Nanobody variants against the lipoprotein Pal

The target was the peptidoglycan-associated lipoprotein Pal from a Nitrospirota bacterium.

Target sequence: MKAEEPVMAKAEPKKVETIPVKEITEAKSSQFGNIHFDFDKYTIREDAKPTLKSIADWLIKNRDAKMILEGHCDDRGTNEYNLALGEKRAKSARDYIVSAGVTKNRLDTISYGEEKPLCKEQTEDCYQKNRRVEFVSGKAGK

Starting nanobody, numbered sequentially along the chain: DVQLQASGGGSVQAGGSLRLSCVASQNISDIDKIGWYRQVPGSQRERVALIGRFAIVIAGSVEGRFTISRDNAKNSIYLQMNNLKPEDSAVYYCRADGDGPYWGQGTQVTVSS

All structures and effects on binding are computed estimates, and none has been tested experimentally.

Step 1. Ala55→Arg/Pro101→Asp. In the binder's CDR2, Ala55 lay against target Ile68 and Asp108, while Pro101 in CDR3 had no stable contact. The mutant showed enhanced predicted binding and became the template, the design on which further swaps were made. In a shifted pose, Arg55 packed on target Ile68 and Ile110, formed a salt bridge with Glu70 and hydrogen-bonded to Tyr112. Asp101 stayed out of contact. A long side chain crossing hydrophobic residues to reach an acid plausibly explained the gain, although the swaps were not tested separately.

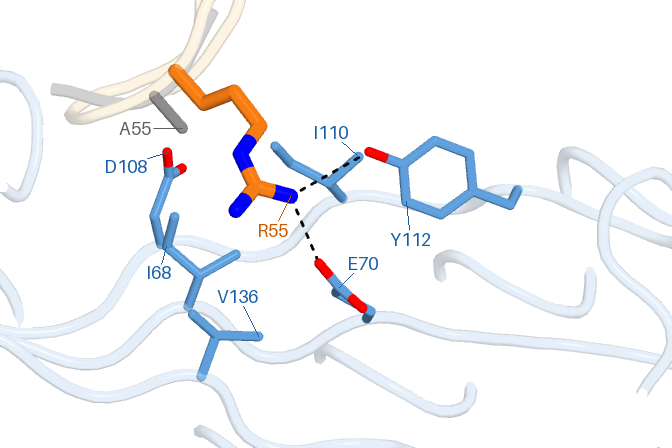
Ala55→Arg near target Ile68, Glu70, Ile110 and Tyr112, with the old side chain gray, the new one orange and target residues blue. These views use one predicted model apiece and draw its polar contacts as dashes; the text goes by what most predictions agree on, which may be fewer bonds.

Step 2. Phe54→Leu. This CDR2 ring rested among target Ile24, Lys66, Ile68, Arg106, Leu107 and Asp108, with its backbone hydrogen-bonded to Asp108. The swap seemed to hurt predicted binding and was dropped. Leu54 added a backbone hydrogen bond with target Ile24 but no longer reached Arg106. The pose moved, and the salt bridges from binder Arg45 to target Glu80 and from binder Asp99 to target Lys104 were lost. Leucine probably filled the site less completely.

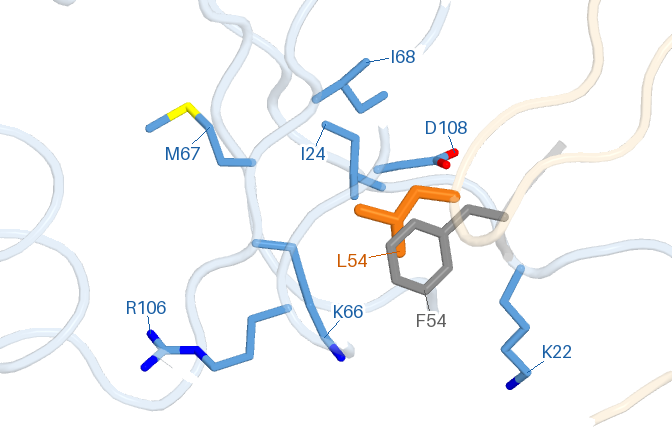
Phe54→Leu among target Ile24, Lys66, Ile68, Arg106 and Asp108.

Step 3. Ile51→Phe/Phe54→Ile. Ile51 in CDR2 had no lasting contact, and Phe54 occupied the site between target Ile24 and Asp108. The pair rendered the binder less potent in the prediction, so the template stood. Phe51 reached target Val21, but Ile54 lost the packing on Leu107 and the backbone bond to Asp108 as the binder shifted. A short, branched side chain may have fitted position 54 poorly, though Phe51 could have contributed.

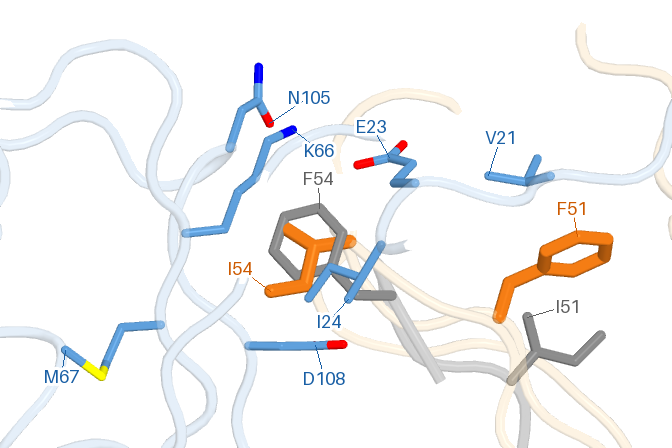
Ile51→Phe/Phe54→Ile near target Val21, Ile24, Lys66 and Asp108.

Step 4. Ile58→Phe. Ile58, at the end of CDR2, did not engage the target. The swap left the modeled complex about as stable and was not kept. Phe58 made no consistent contact either, which suggested that extra hydrophobic bulk had nothing to pack against there.

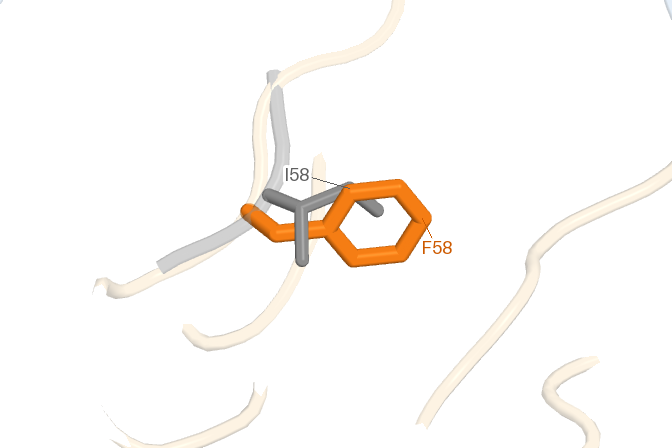
Ile58→Phe, with the old binder laid onto the new pose and no target residue close enough to draw.

Step 5. Lys33→His/Phe54→Met. Lys33 in CDR1 formed a salt bridge with target Glu87, hydrogen-bonded to Thr109 and lay near the like-charged Lys91. Phe54 sat between target Ile24 and Asp108. Predicted binding was roughly preserved in this mutant, and the template stayed. His33 kept the Thr109 bonds while shedding both the salt bridge and the repulsion, which may have offset each other. Met54 retained all of the ring's partners and added a backbone bond with target Ile24, so a long, flexible hydrophobic chain appeared able to stand in.

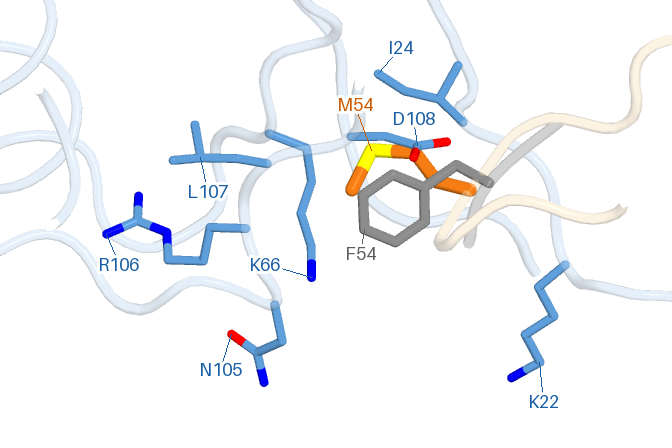
Phe54→Met among target Ile24, Lys66, Arg106, Leu107 and Asp108.

Step 6. Lys33→Phe/Arg53→Lys. Lys33 bonded to target Glu87 and Thr109. Arg53 in CDR2 lay on target Asn105 and Asp108 and hydrogen-bonded to Leu107 and Asp108. These swaps appeared to harm computed binding and were discarded. Lys53 kept the arginine's contacts and added a salt bridge to target Asp108. Phe33 packed on target Asp108, Thr109 and Ile110 but made no polar bonds, and the pose changed. Losing the Thr109 hydrogen bonds, which histidine had retained, was the likelier cost.

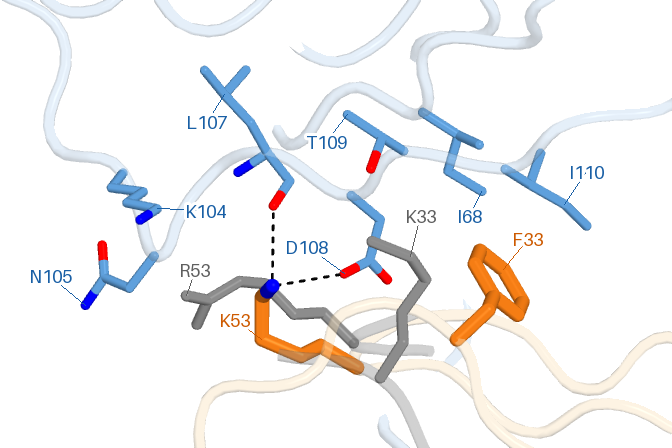
Lys33→Phe/Arg53→Lys beside target Asn105, Asp108, Thr109 and Ile110.

Step 7. Arg53→Tyr. Arg53 contacted target Asn105, Asp108 and the backbone of Leu107. Tyrosine made the binder neither clearly more nor less potent in the model and was not adopted. In a shifted pose, Tyr53 packed on target Lys104, Asn105 and Asp108. It lost the Leu107 bond but kept its own backbone bond to Asp108, suggesting that position 53 did not need a positive charge.

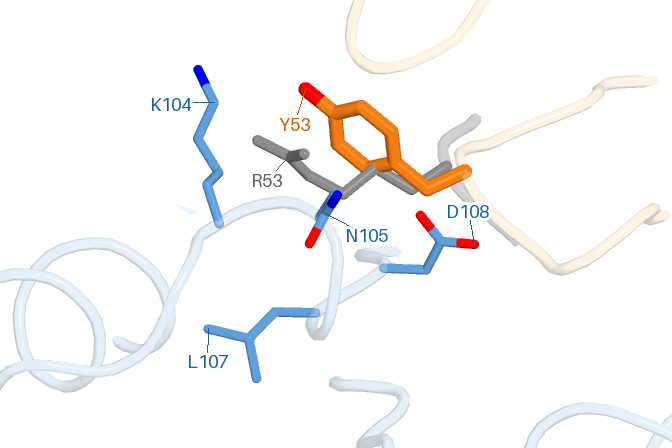
Arg53→Tyr near target Lys104, Asn105, Leu107 and Asp108.

Step 8. Gly98→Asp. The backbone of this CDR3 glycine hydrogen-bonded to target Lys91. The swap was predicted to stabilize the complex, and the variant became the template. Asp98 itself made no persistent contact, but neighboring Asp99 gained salt bridges to target Lys91 and Arg94. The effect was probably indirect: aspartate may have reshaped the loop, and it added negative charge near a basic face of a target helix.

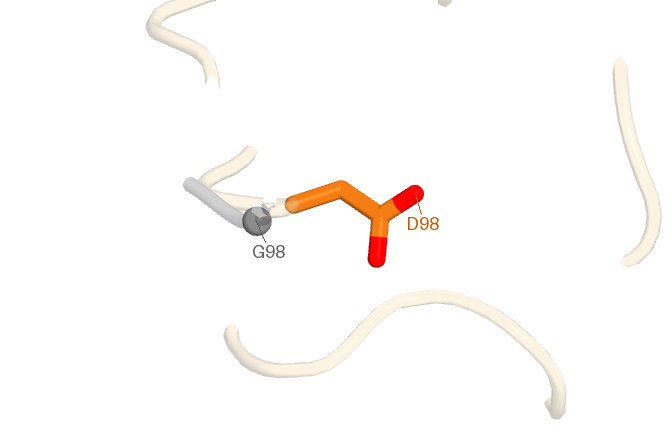
Gly98→Asp, with no target residue near enough to be shown.

Step 9. Arg53→Asn/Arg55→Ala. Arg53 lay along target Asn105, Leu107 and Asp108, close to the like-charged Lys104, while Arg55 touched target Ile68, Glu70 and Tyr112. The mutant had diminished predicted binding and was set aside. Asn53 hydrogen-bonded to target Asp108 and the backbones of Lys104 and Leu107. Ala55 returned to Ile68 and Asp108, and the pose shifted. The new bonds apparently could not offset losing target Glu70 and Tyr112, though neither swap was isolated.

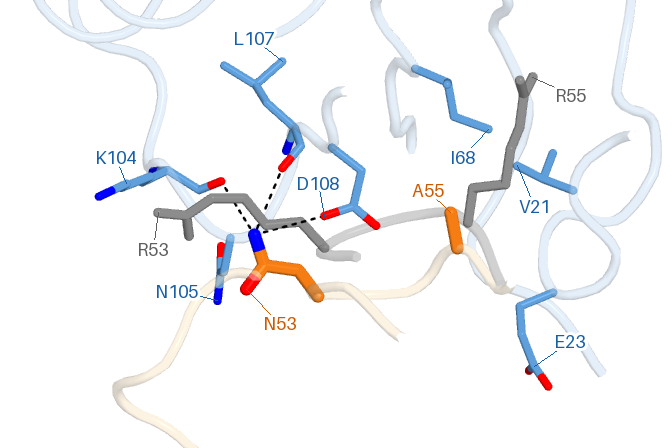
Arg53→Asn/Arg55→Ala near target Ile68, Lys104, Leu107 and Asp108, with the old binder laid onto the new pose.

Step 10. Gly52→Leu/Arg55→Ala. Gly52 in CDR2 only grazed target Val21 and Asp108, and Arg55 bonded to target Glu70 and Tyr112. The pair seemed to hurt modeled binding severely, so the template was unchanged. Leu52 pressed on target Asp108 and Ile110, the binder moved, and Ala55 hardly reached the surface. Bulk at position 52 may have displaced the loop, compounding the loss of the arginine.

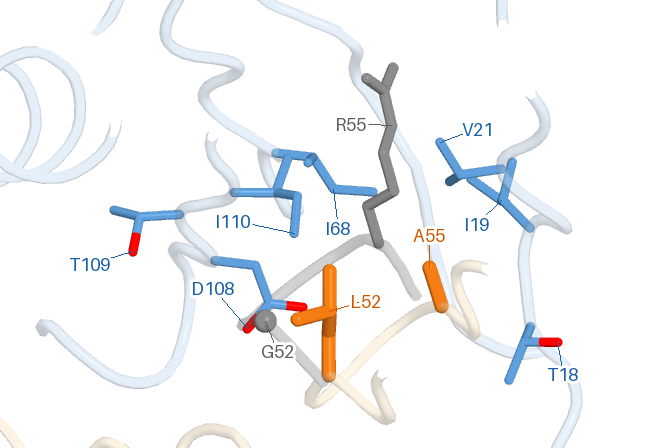
Gly52→Leu/Arg55→Ala near target Val21, Ile68, Asp108 and Ile110.

Step 11. Asp32→Pro/Asp99→Glu. Asp32 in CDR1 paired with target Lys104, and Asp99 in CDR3 with target Lys91, Arg94 and Lys104. The swaps lowered the binder's expected potency and were not carried forward. Neither new residue held a contact, so these salt bridges all disappeared. Glutamate kept the charge, which hinted that side-chain length mattered at position 99, but proline could also have disturbed the nearby loops.

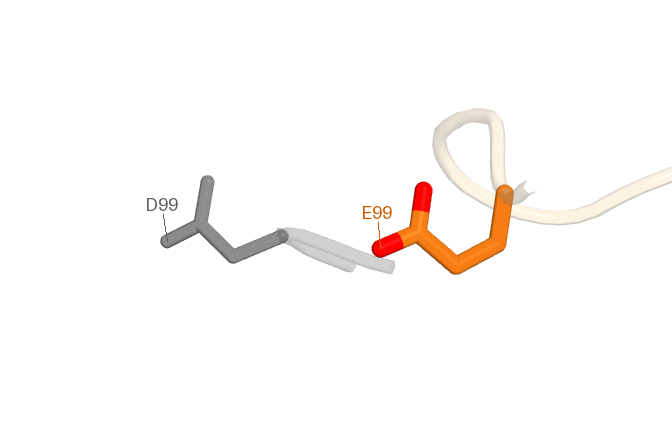
Asp99→Glu, with the old binder laid onto the new pose and no target residue within drawing range.

Step 12. Arg55→Lys. Arg55 packed on target Ile68 and bonded to Glu70 and Tyr112. The predicted stability of the complex was essentially unchanged, and the template kept arginine. Lys55 reproduced the same interactions, suggesting that reach and positive charge mattered more than the particular basic group.

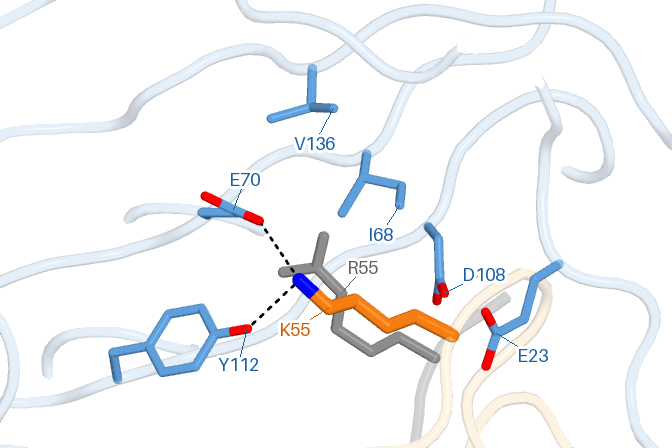
Arg55→Lys with target Ile68, Glu70 and Tyr112.

Step 13. Gly52→Lys/Phe54→Asp. Gly52 skimmed target Val21 and Asp108, and Phe54 filled the site lined by target Ile24, Ile68 and Leu107. Predicted binding was greatly diminished in this mutant, which was dropped. The model gave no reliable placement, so new contacts could not be read. An acid in a largely hydrophobic site beside target Asp108 would be unfavorable, as might a long lysine in the glycine's space.

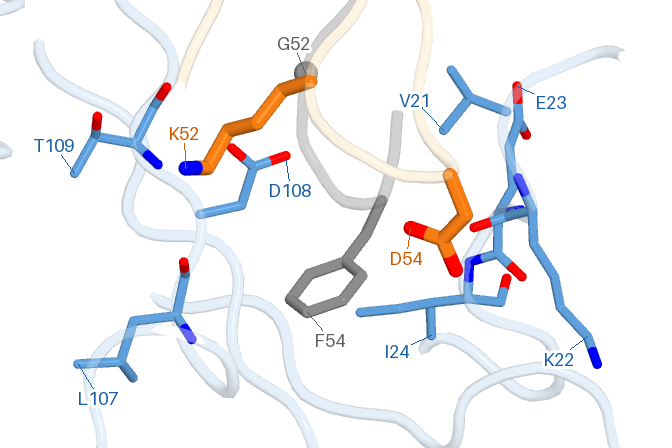
Gly52→Lys/Phe54→Asp laid onto the earlier design's pose, near target Val21, Ile24, Leu107 and Asp108.

Step 14. Gly52→Asn/Phe54→Trp. Gly52 made only glancing contact, while Phe54 supplied packing and backbone bonds to target Ile24 and Asp108. The swaps seemed to weaken computed binding, and the template was retained. Asn52 hydrogen-bonded to target Asp108 and the Thr109 backbone. Trp54 kept the packing partners but lost the backbone bonds. The larger ring, the asparagine or both may have pushed the loop out of alignment.

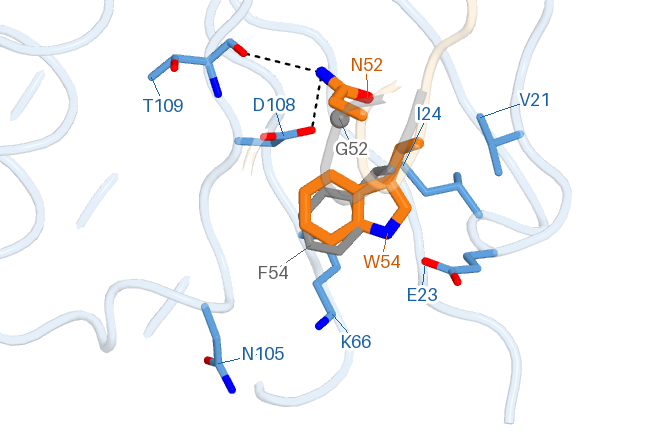
Gly52→Asn/Phe54→Trp near target Ile24, Lys66, Asp108 and Thr109.

Step 15. Gly52→Ala/Arg53→Ile. Gly52 brushed target Val21 and Asp108, and Arg53 touched target Asn105, Leu107 and Asp108 while lying near Lys104. The pair rendered the binder more potent in the prediction and gave the new template. Ala52 packed on target Ile110. Ile53 kept the packing and backbone bond to Asp108, without the repulsion from Lys104. A snugly fitting methyl group and relief of that repulsion could each have helped, even though binder Asp32 lost its salt bridge to target Lys104.

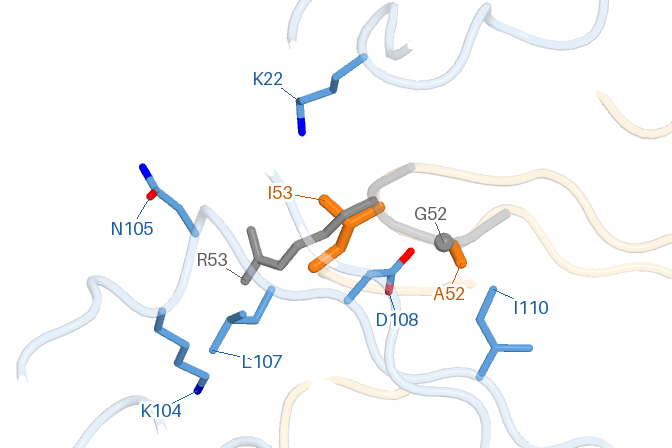
Gly52→Ala/Arg53→Ile near target Lys104, Asp108 and Ile110.

Step 16. Arg55→Leu/Asp99→Tyr. Arg55 now paired with target Glu26 as well as Glu70, hydrogen-bonded to Tyr112 and packed on Ile68 and Ile110. Asp99 paired with target Lys91, Arg94 and Lys104. The swaps were predicted to destabilize the complex greatly and were not kept. Leu55 retained the hydrophobic packing but none of those polar bonds, Tyr99 found no steady partner, and the pose shifted. Removing charge pairing at both sites probably explained the size of the loss.

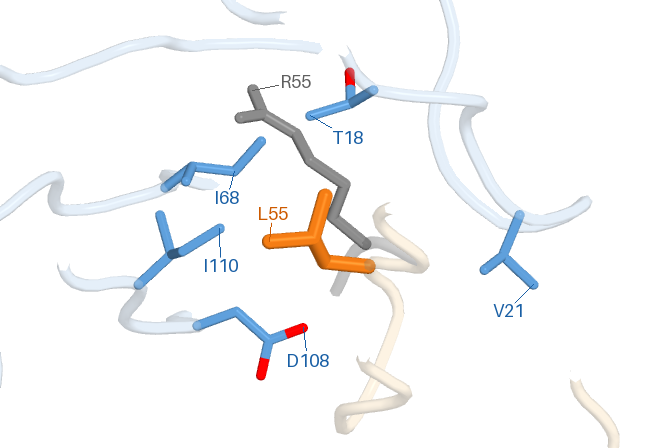
Arg55→Leu near target Ile68, Asp108 and Ile110, with the old binder laid onto the new pose.

The best design was the template from step 15, carrying Gly52→Ala/Arg53→Ile/Ala55→Arg/Gly98→Asp/Pro101→Asp. Its predicted binding was far better than that of the starting nanobody, and its interface was modeled with confidence.

Final sequence: DVQLQASGGGSVQAGGSLRLSCVASQNISDIDKIGWYRQVPGSQRERVALIAIFRIVIAGSVEGRFTISRDNAKNSIYLQMNNLKPEDSAVYYCRADDDGDYWGQGTQVTVSS

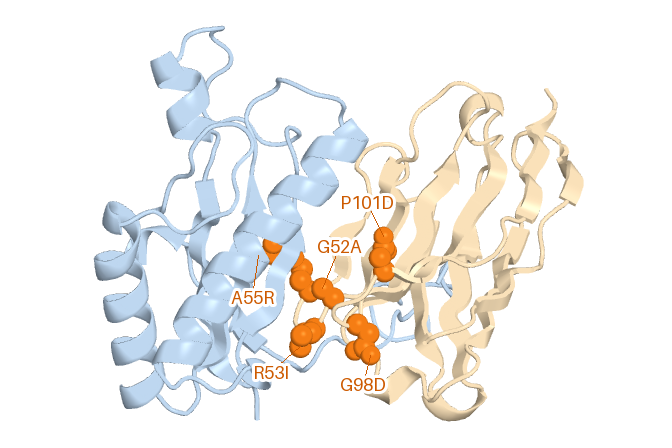
The final complex, with the target pale blue, the binder pale orange and the side chains that differ from the start as orange spheres.

Overall, the predictions favored a CDR2 laid along the target strand around Asp108, with backbone hydrogen bonds from binder positions 53 and 54. Position 54 suited phenylalanine, or possibly methionine, packed among target Ile24, Lys66, Ile68 and Leu107. Position 55 called for arginine or lysine reaching over target Ile68 to Glu70 and Tyr112. A small residue at 52 and an uncharged one at 53 worked well together.

Outside CDR2, the models favored a side chain at binder position 33 able to hydrogen-bond to target Thr109, and an acidic CDR3 with Asp98 beside an Asp99 facing target Lys91, Arg94 and Lys104. Framework residues Tyr37, Gln44, Arg45 and Arg47, never varied, covered target Thr78, Glu80 and Leu83.

The predictions argued against leucine at binder position 54. On the weaker evidence of paired swaps, they also disfavored isoleucine, tryptophan or aspartate there, anything larger than alanine at 52, phenylalanine at 33, an uncharged residue at 55 and replacement of Asp99.